Designing a minibinder for a putative transcriptional regulator from Nocardia

Target sequence: MDFVNQRVSENAATPFTTVMARVAAAEMAVLDLLARVPWLTVTQLAAEIELDQWVVRWAVIRLGTQRLIERRGGPDTDAWRITWRGKAFLKQIARDLEPRGRT

Starting binder sequence: SSDDEELAREGADLLLQGFEGQAKHLKKMLENGELEKAEESLEAVLWFVKPIVEFKVENAKSPELKAKVKEVVEKVKAVEKALEKVRERLRQ

All structures and binding changes described here are computer predictions, not laboratory measurements.

1. Q: After changing binder Ser41 to Tyr, does predicted binding go down? A: No, it goes up. The starting design has no reliable placement on the target, whereas the variant docks with Tyr41, in its second helix, against target Thr17. The large ring probably offers a packing surface that serine cannot. This variant becomes the template, the best design so far, on which further substitutions are made.

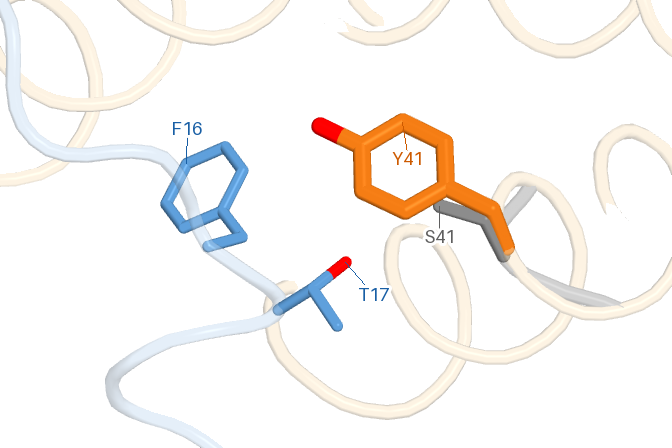
Ser41 to Tyr near target Phe16 and Thr17, overlaid on the new pose, with the old side chain gray, the new one orange and target residues blue. Here and below, any dashes link polar atoms that lie close in one sampled model; the text counts only contacts that most of the models share.

2. Q: How does the binder with Gly21 to Lys compare with the template? A: It is predicted to bind far more weakly. Gly21, in the first helix, grazes target Ala13 and Thr14, and with lysine no dependable pose remains. There may be too little room for a long side chain. The template stays.

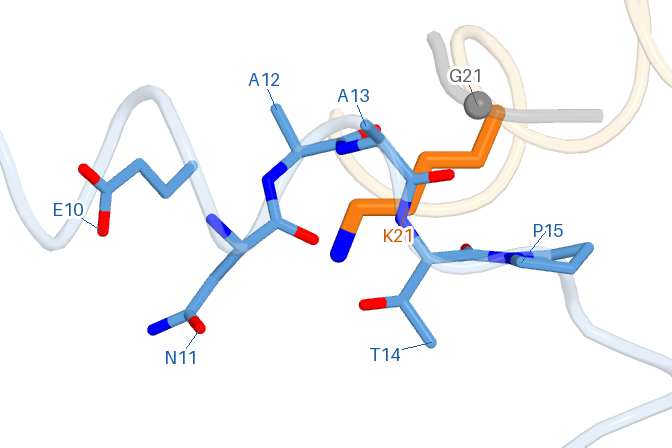
An overlay of Gly21 to Lys beside target Ala13 and Thr14.

3. Q: Do Gly21 to Lys, His25 to Tyr and Phe55 to Tyr together enhance binding? A: No, predicted binding falls sharply. In the template, binder His25 brushes target Thr17 and binder Phe55 rests on target Thr65, but the variant cannot be placed reliably. Lys21 does this unaided, so the result says little about either tyrosine. The set is dropped.

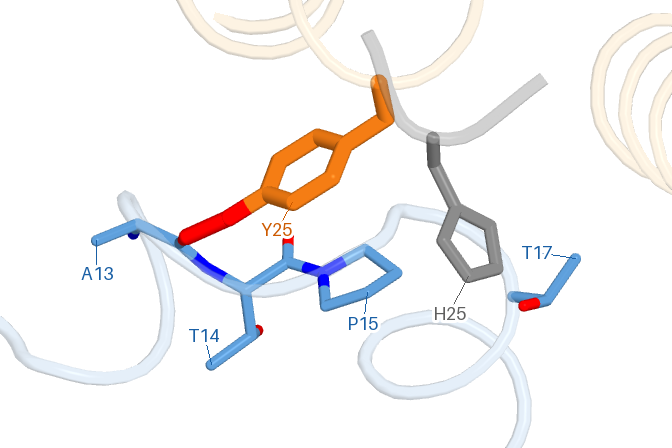
His25 to Tyr near target Thr14 and Thr17.

4. Q: Do Leu15 to Tyr, Ala44 to Ser and Asn59 to Ala improve or worsen binding? A: They worsen predicted binding greatly and are discarded. Binder Leu15 lies against target Phe16 and Trp58, Ala44 against target Met20, and Asn59 just reaches target Arg67. The variant has no settled pose. Adding hydroxyl groups at nonpolar contacts may be costly, though no substitution is tested separately.

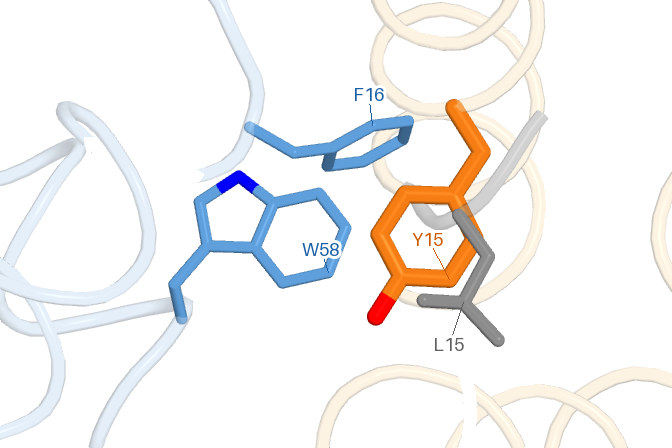
Leu15 to Tyr beside target Phe16 and Trp58.

5. Q: Is the combination of Leu7 to Ala, Glu10 to Tyr and Phe48 to Trp a gain in affinity? A: No, predicted affinity drops steeply, and the template stays. Binder Leu7 covers target Ile61, Gly64 and Thr65, while binder Glu10 forms a salt bridge with target Arg71. Binder Phe48 nestles among target Phe16, Val19, Met20, Val23, Trp58 and Arg62. Lost packing, lost charge or an oversized ring could each explain why the variant no longer docks convincingly.

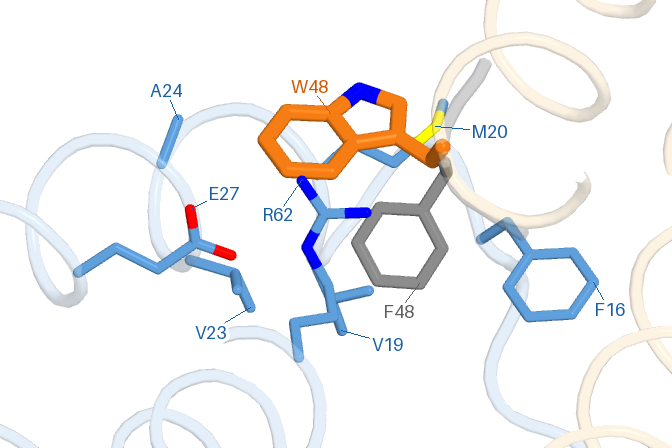
An overlay of Phe48 to Trp among target Phe16, Val19, Met20, Val23 and Arg62.

6. Q: If I introduce Leu7 to Phe, Gln17 to Phe and Val45 to Ile, does binding go down? A: Yes, predicted binding drops a long way. Besides altering the Leu7 contact, this enlarges binder Gln17, which skims target Ala13, and binder Val45, which sits on target Phe16. No reliable pose survives, perhaps because of crowding at one or more sites. None is kept.

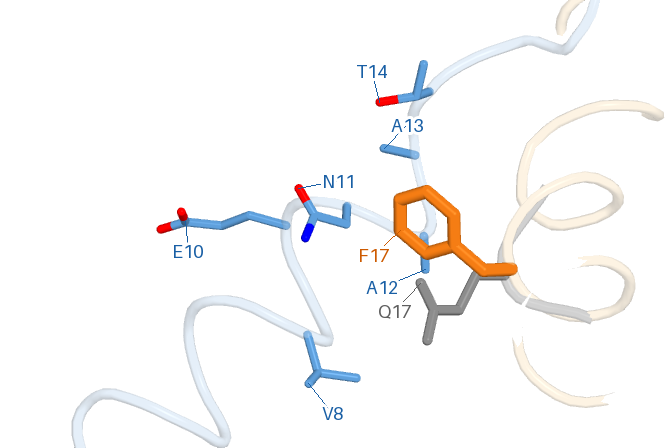
An overlay of Gln17 to Phe near target Asn11, Ala12 and Ala13.

7. Q: After Phe55 to Tyr alone, does binding go down? A: Yes, it is predicted to fall heavily. Binder Phe55, in the second helix, leans on target Thr65, and the tyrosine variant has no trustworthy placement. The only addition is a hydroxyl, which may lack room or a hydrogen-bond partner. Phenylalanine stays.

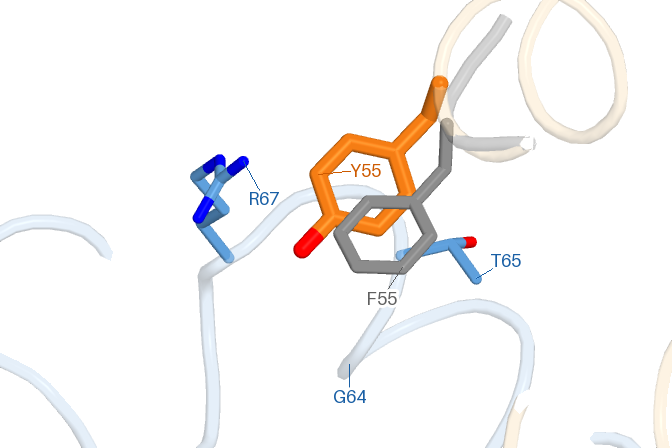
An overlay of Phe55 to Tyr beside target Gly64, Thr65 and Arg67.

8. Q: How does the binder with Gly11 to Ile, Phe19 to Leu and Gly21 to Phe compare with the template? A: Its predicted binding is much weaker, so it is set aside. Binder Gly11 lightly touches target Ile61, and binder Phe19 meets target Phe16. The variant fills in two glycines, removes an aromatic ring and loses its defined pose. This fits the idea of limited room at binder position 21 without isolating it.

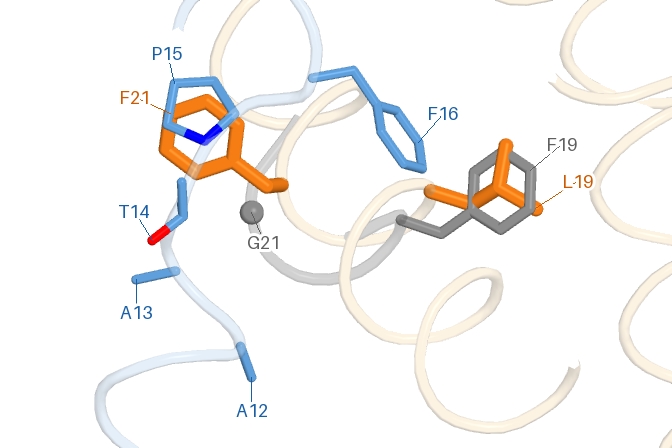
An overlay of Gly21 to Phe and Phe19 to Leu near target Ala13, Thr14 and Phe16.

9. Q: Do Glu10 to Gln, Phe19 to His and Phe48 to Lys enhance binding? A: No, they greatly reduce predicted binding and are not kept. The binder gives up the charge that pairs with target Arg71 and both phenylalanines that touch target Phe16, and it finds no convincing pose. Lysine seems ill suited to a greasy pocket bordered by positive target Arg62, but any of the three could contribute.

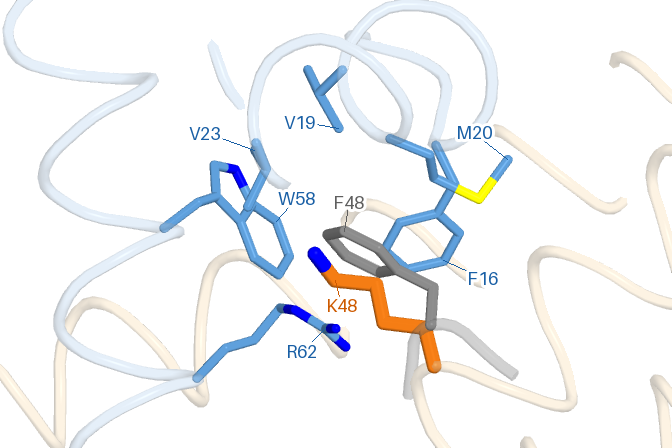
An overlay of Phe48 to Lys among target Phe16, Met20, Trp58 and Arg62.

10. Q: Does Lys70 to Arg improve or worsen binding? A: It worsens predicted binding severely, and lysine stays. Binder Lys70, in the third helix, makes no lasting contact with the target, yet the variant cannot be docked reliably. The contacts do not explain this. The template's pose may simply be fragile, which is a reason to read its other large losses cautiously.

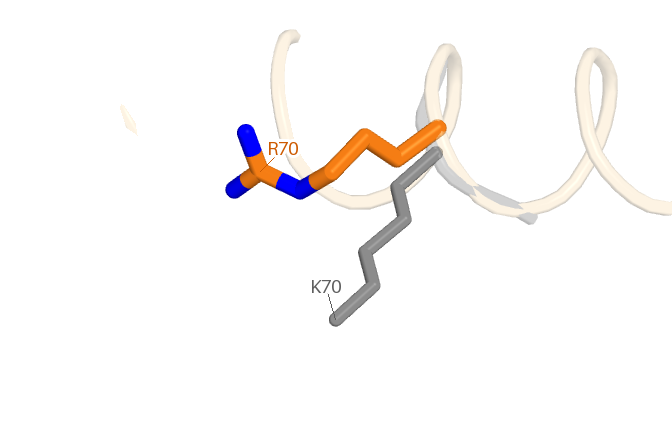
An overlay of Lys70 to Arg, with no target residue near enough to draw.

11. Q: Is Phe48 to His a gain-of-affinity substitution? A: No, predicted affinity is far lower. Binder Phe48 fills the pocket around target Met20 and Trp58 and makes a backbone hydrogen bond to target Arg62. With the smaller, more polar histidine, no clear pose forms. The pocket probably favors a nonpolar ring of phenylalanine's size, consistent with the sets containing tryptophan and lysine here. The template stays.

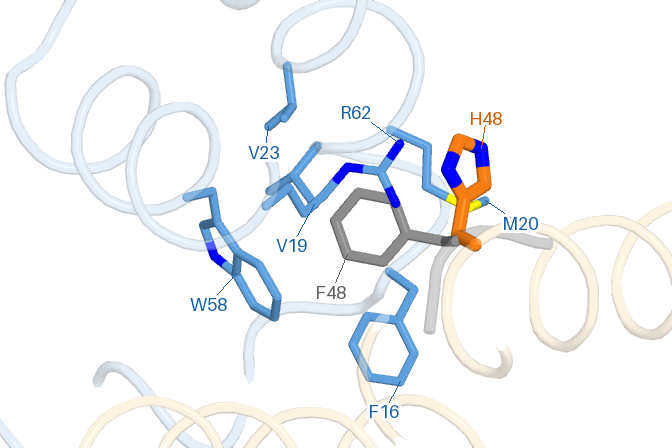
An overlay of Phe48 to His among target Phe16, Met20, Val23, Trp58 and Arg62.

12. Q: If I introduce Gln17 to Leu, does binding go down? A: Yes, predicted binding drops sharply, and glutamine stays. Binder Gln17 only skims target Ala13, yet the leucine variant has no dependable pose. So light a contact explains little, although this result and the earlier set with phenylalanine would both fit a preference for a polar residue.

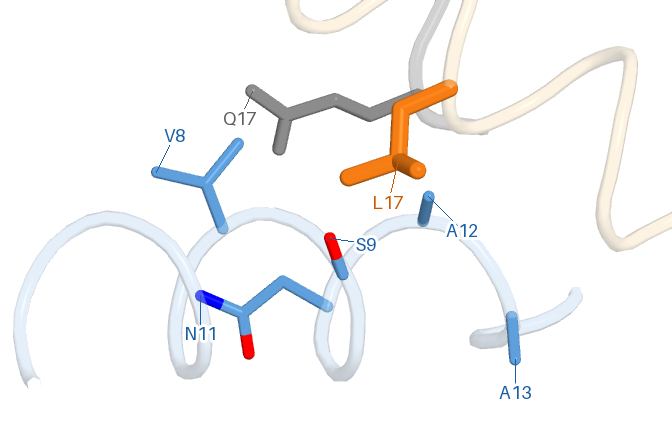
An overlay of Gln17 to Leu near target Asn11, Ala12 and Ala13.

13. Q: After Asp4 to Glu, Leu14 to Lys and Gly18 to Leu, does binding go down? A: No, predicted binding rises greatly, and this becomes the template. Binder Gly18 only grazed target Thr14 and Phe16, but Leu18 packs against target Pro15, Phe16, Val19 and Trp58. Binder Leu14 lay on target Trp58 and Ile61, whereas Lys14 lies along target Trp54 and Trp58, where its long chain can cover the rings. Binder Asp4 had a salt bridge with target Arg67, while Glu4 has no stable partner. The pose also shifts: binder Leu7 leaves target Ile61, Gly64 and Thr65 for Trp54 and Arg57, and binder Pro51 reaches target Thr65. Filling the space beside glycine is a plausible source of the gain, but the credit belongs to the set.

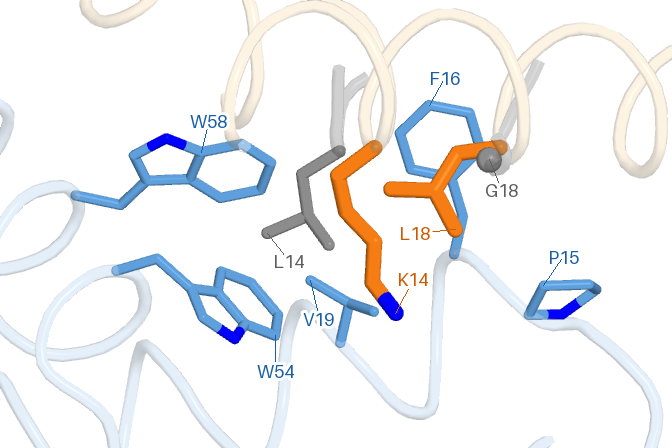
Gly18 to Leu and Leu14 to Lys, overlaid on the new pose, with target Pro15, Phe16, Val19, Trp54 and Trp58.

14. Q: How does the binder with Glu10 to Trp, Lys37 to Arg and Ile52 to Val compare with the template? A: It is predicted to bind far more weakly and is discarded. Binder position 10 touches target Trp54 before and after, and position 37 has no stable contact either way. Binder Ile52 sits on target Trp58 and Arg62, while the shorter valine meets Trp58 and Ile61. The pose moves, parting binder Lys14, Leu18 and His25 from target Trp58, Pro15 and Thr14, respectively. That lost packing may explain the decline.

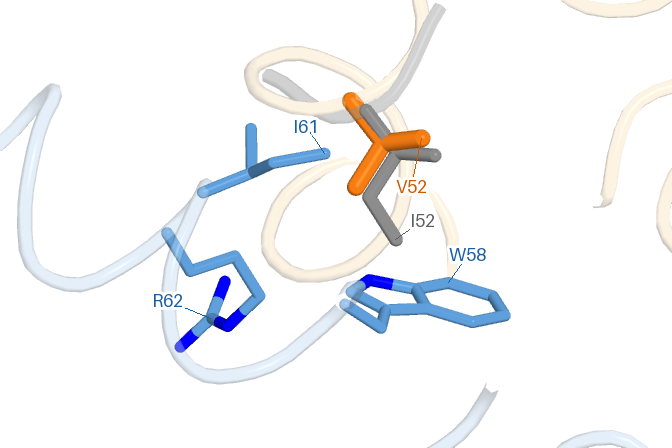
Ile52 to Val beside target Trp58, Ile61 and Arg62.

15. Q: Does Lys56 to Asp enhance binding? A: Yes, it enhances predicted binding and joins the template. Binder Lys56, in the second helix, holds a positive charge close to target Arg57, whereas aspartate forms a salt bridge with it. Turning repulsion into attraction probably accounts for the gain. Binder Glu4 also acquires a hydrogen bond to the backbone of target Asp78, though this brings their negative charges close.

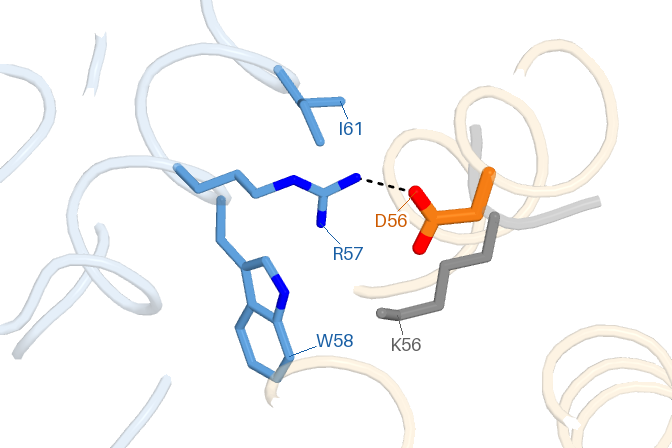
Lys56 to Asp near target Arg57, Trp58 and Ile61.

16. Q: Does Ile52 to Thr improve or worsen binding? A: It worsens predicted binding, so isoleucine stays. Binder Thr52 hydrogen-bonds to target Trp58 and touches Ile61, replacing isoleucine's packing on Trp58 and Arg62. Other contacts rearrange: binder Val49 gains target Trp58 while Lys14 loses it, and binder Glu4 loses its bond to target Asp78. The new hydrogen bond apparently does not make up for isoleucine's nonpolar fit.

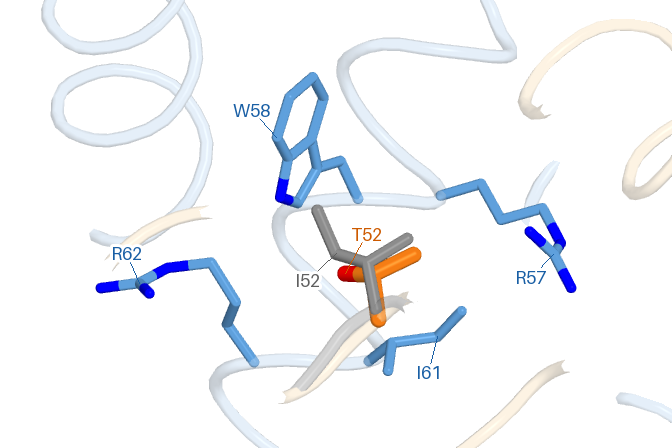
Ile52 to Thr beside target Trp58, Ile61 and Arg62.

17. Q: Is the combination of Leu7 to Tyr, Pro51 to Gln and Ile52 to Leu a gain in affinity? A: No, predicted affinity is much lower, and the template stays. Binder Leu7 rests on target Gln53 and Arg57, while Tyr7 keeps Arg57 and hydrogen-bonds to target Asp78. Binder Gln51 keeps proline's contact with target Thr65 and adds a hydrogen bond to Arg62, and Leu52 adds target Ile61 to isoleucine's contacts. The pose shifts and new salt bridges form, but binder Glu4 parts from target Asp78 and binder His25 from target Thr14. The contacts do not readily explain so large a loss.

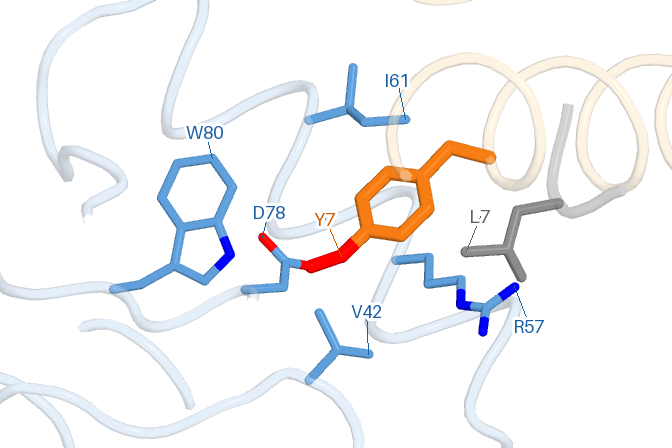
Leu7 to Tyr, overlaid on the new pose, near target Arg57 and Asp78.

18. Q: If I introduce Glu4 to Asp, does binding go down? A: No, predicted binding holds about steady. Binder Glu4 touches target Thr77 and bonds to the backbone of Asp78, while the shorter aspartate forms a salt bridge with target Arg57 instead. Binder Leu18 also loses target Trp58. The gains and losses seem to balance, and glutamate stays.

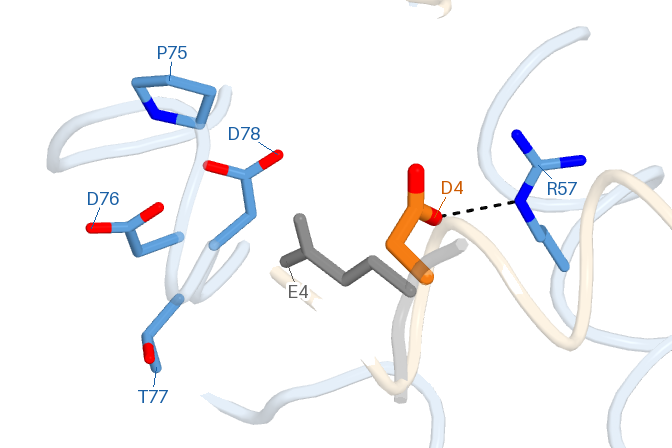
Glu4 to Asp near target Arg57, Thr77 and Asp78.

The best design is the template from step 15, carrying Asp4 to Glu, Leu14 to Lys, Gly18 to Leu, Ser41 to Tyr and Lys56 to Asp. It has a confidently modelled interface and far better predicted binding than the start.

Final binder sequence: SSDEEELAREGADKLLQLFEGQAKHLKKMLENGELEKAEEYLEAVLWFVKPIVEFDVENAKSPELKAKVKEVVEKVKAVEKALEKVRERLRQ

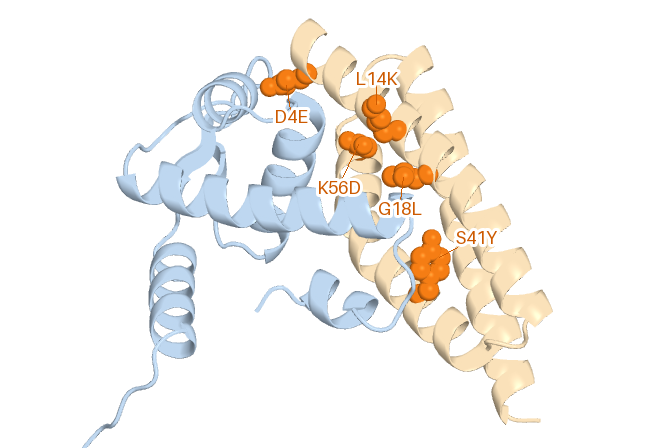
The whole final complex, with the target pale blue, the binder pale orange and side chains that differ from the start as orange spheres.

The predictions favor a binder that covers the target's nonpolar patch of Phe16, Val19, Met20, Val23 and Trp58. Binder Phe48 and Leu18 sit at its center, supported by nonpolar Leu15, Phe19, Val45, Val49 and Ile52. Around it, they favor binder Tyr41 against target Thr17, Phe55 against target Ile61 and Arg71, and a negative charge at binder position 56 facing target Arg57. The long chain of binder Lys14 spans target Trp54 and Trp58, though it and Leu18 are tested only as part of one set. Either acidic residue serves at binder position 4.

The predictions argue against more polar side chains at binder positions 48, 52 and 55, and against lysine at 56. Lysine at 21, leucine at 17 and arginine at 70 also fare badly, though only in the earlier, possibly fragile template. Extra hydrogen bonds alone do not assure better predicted binding, so preserve the nonpolar fit first and then match the charges around it.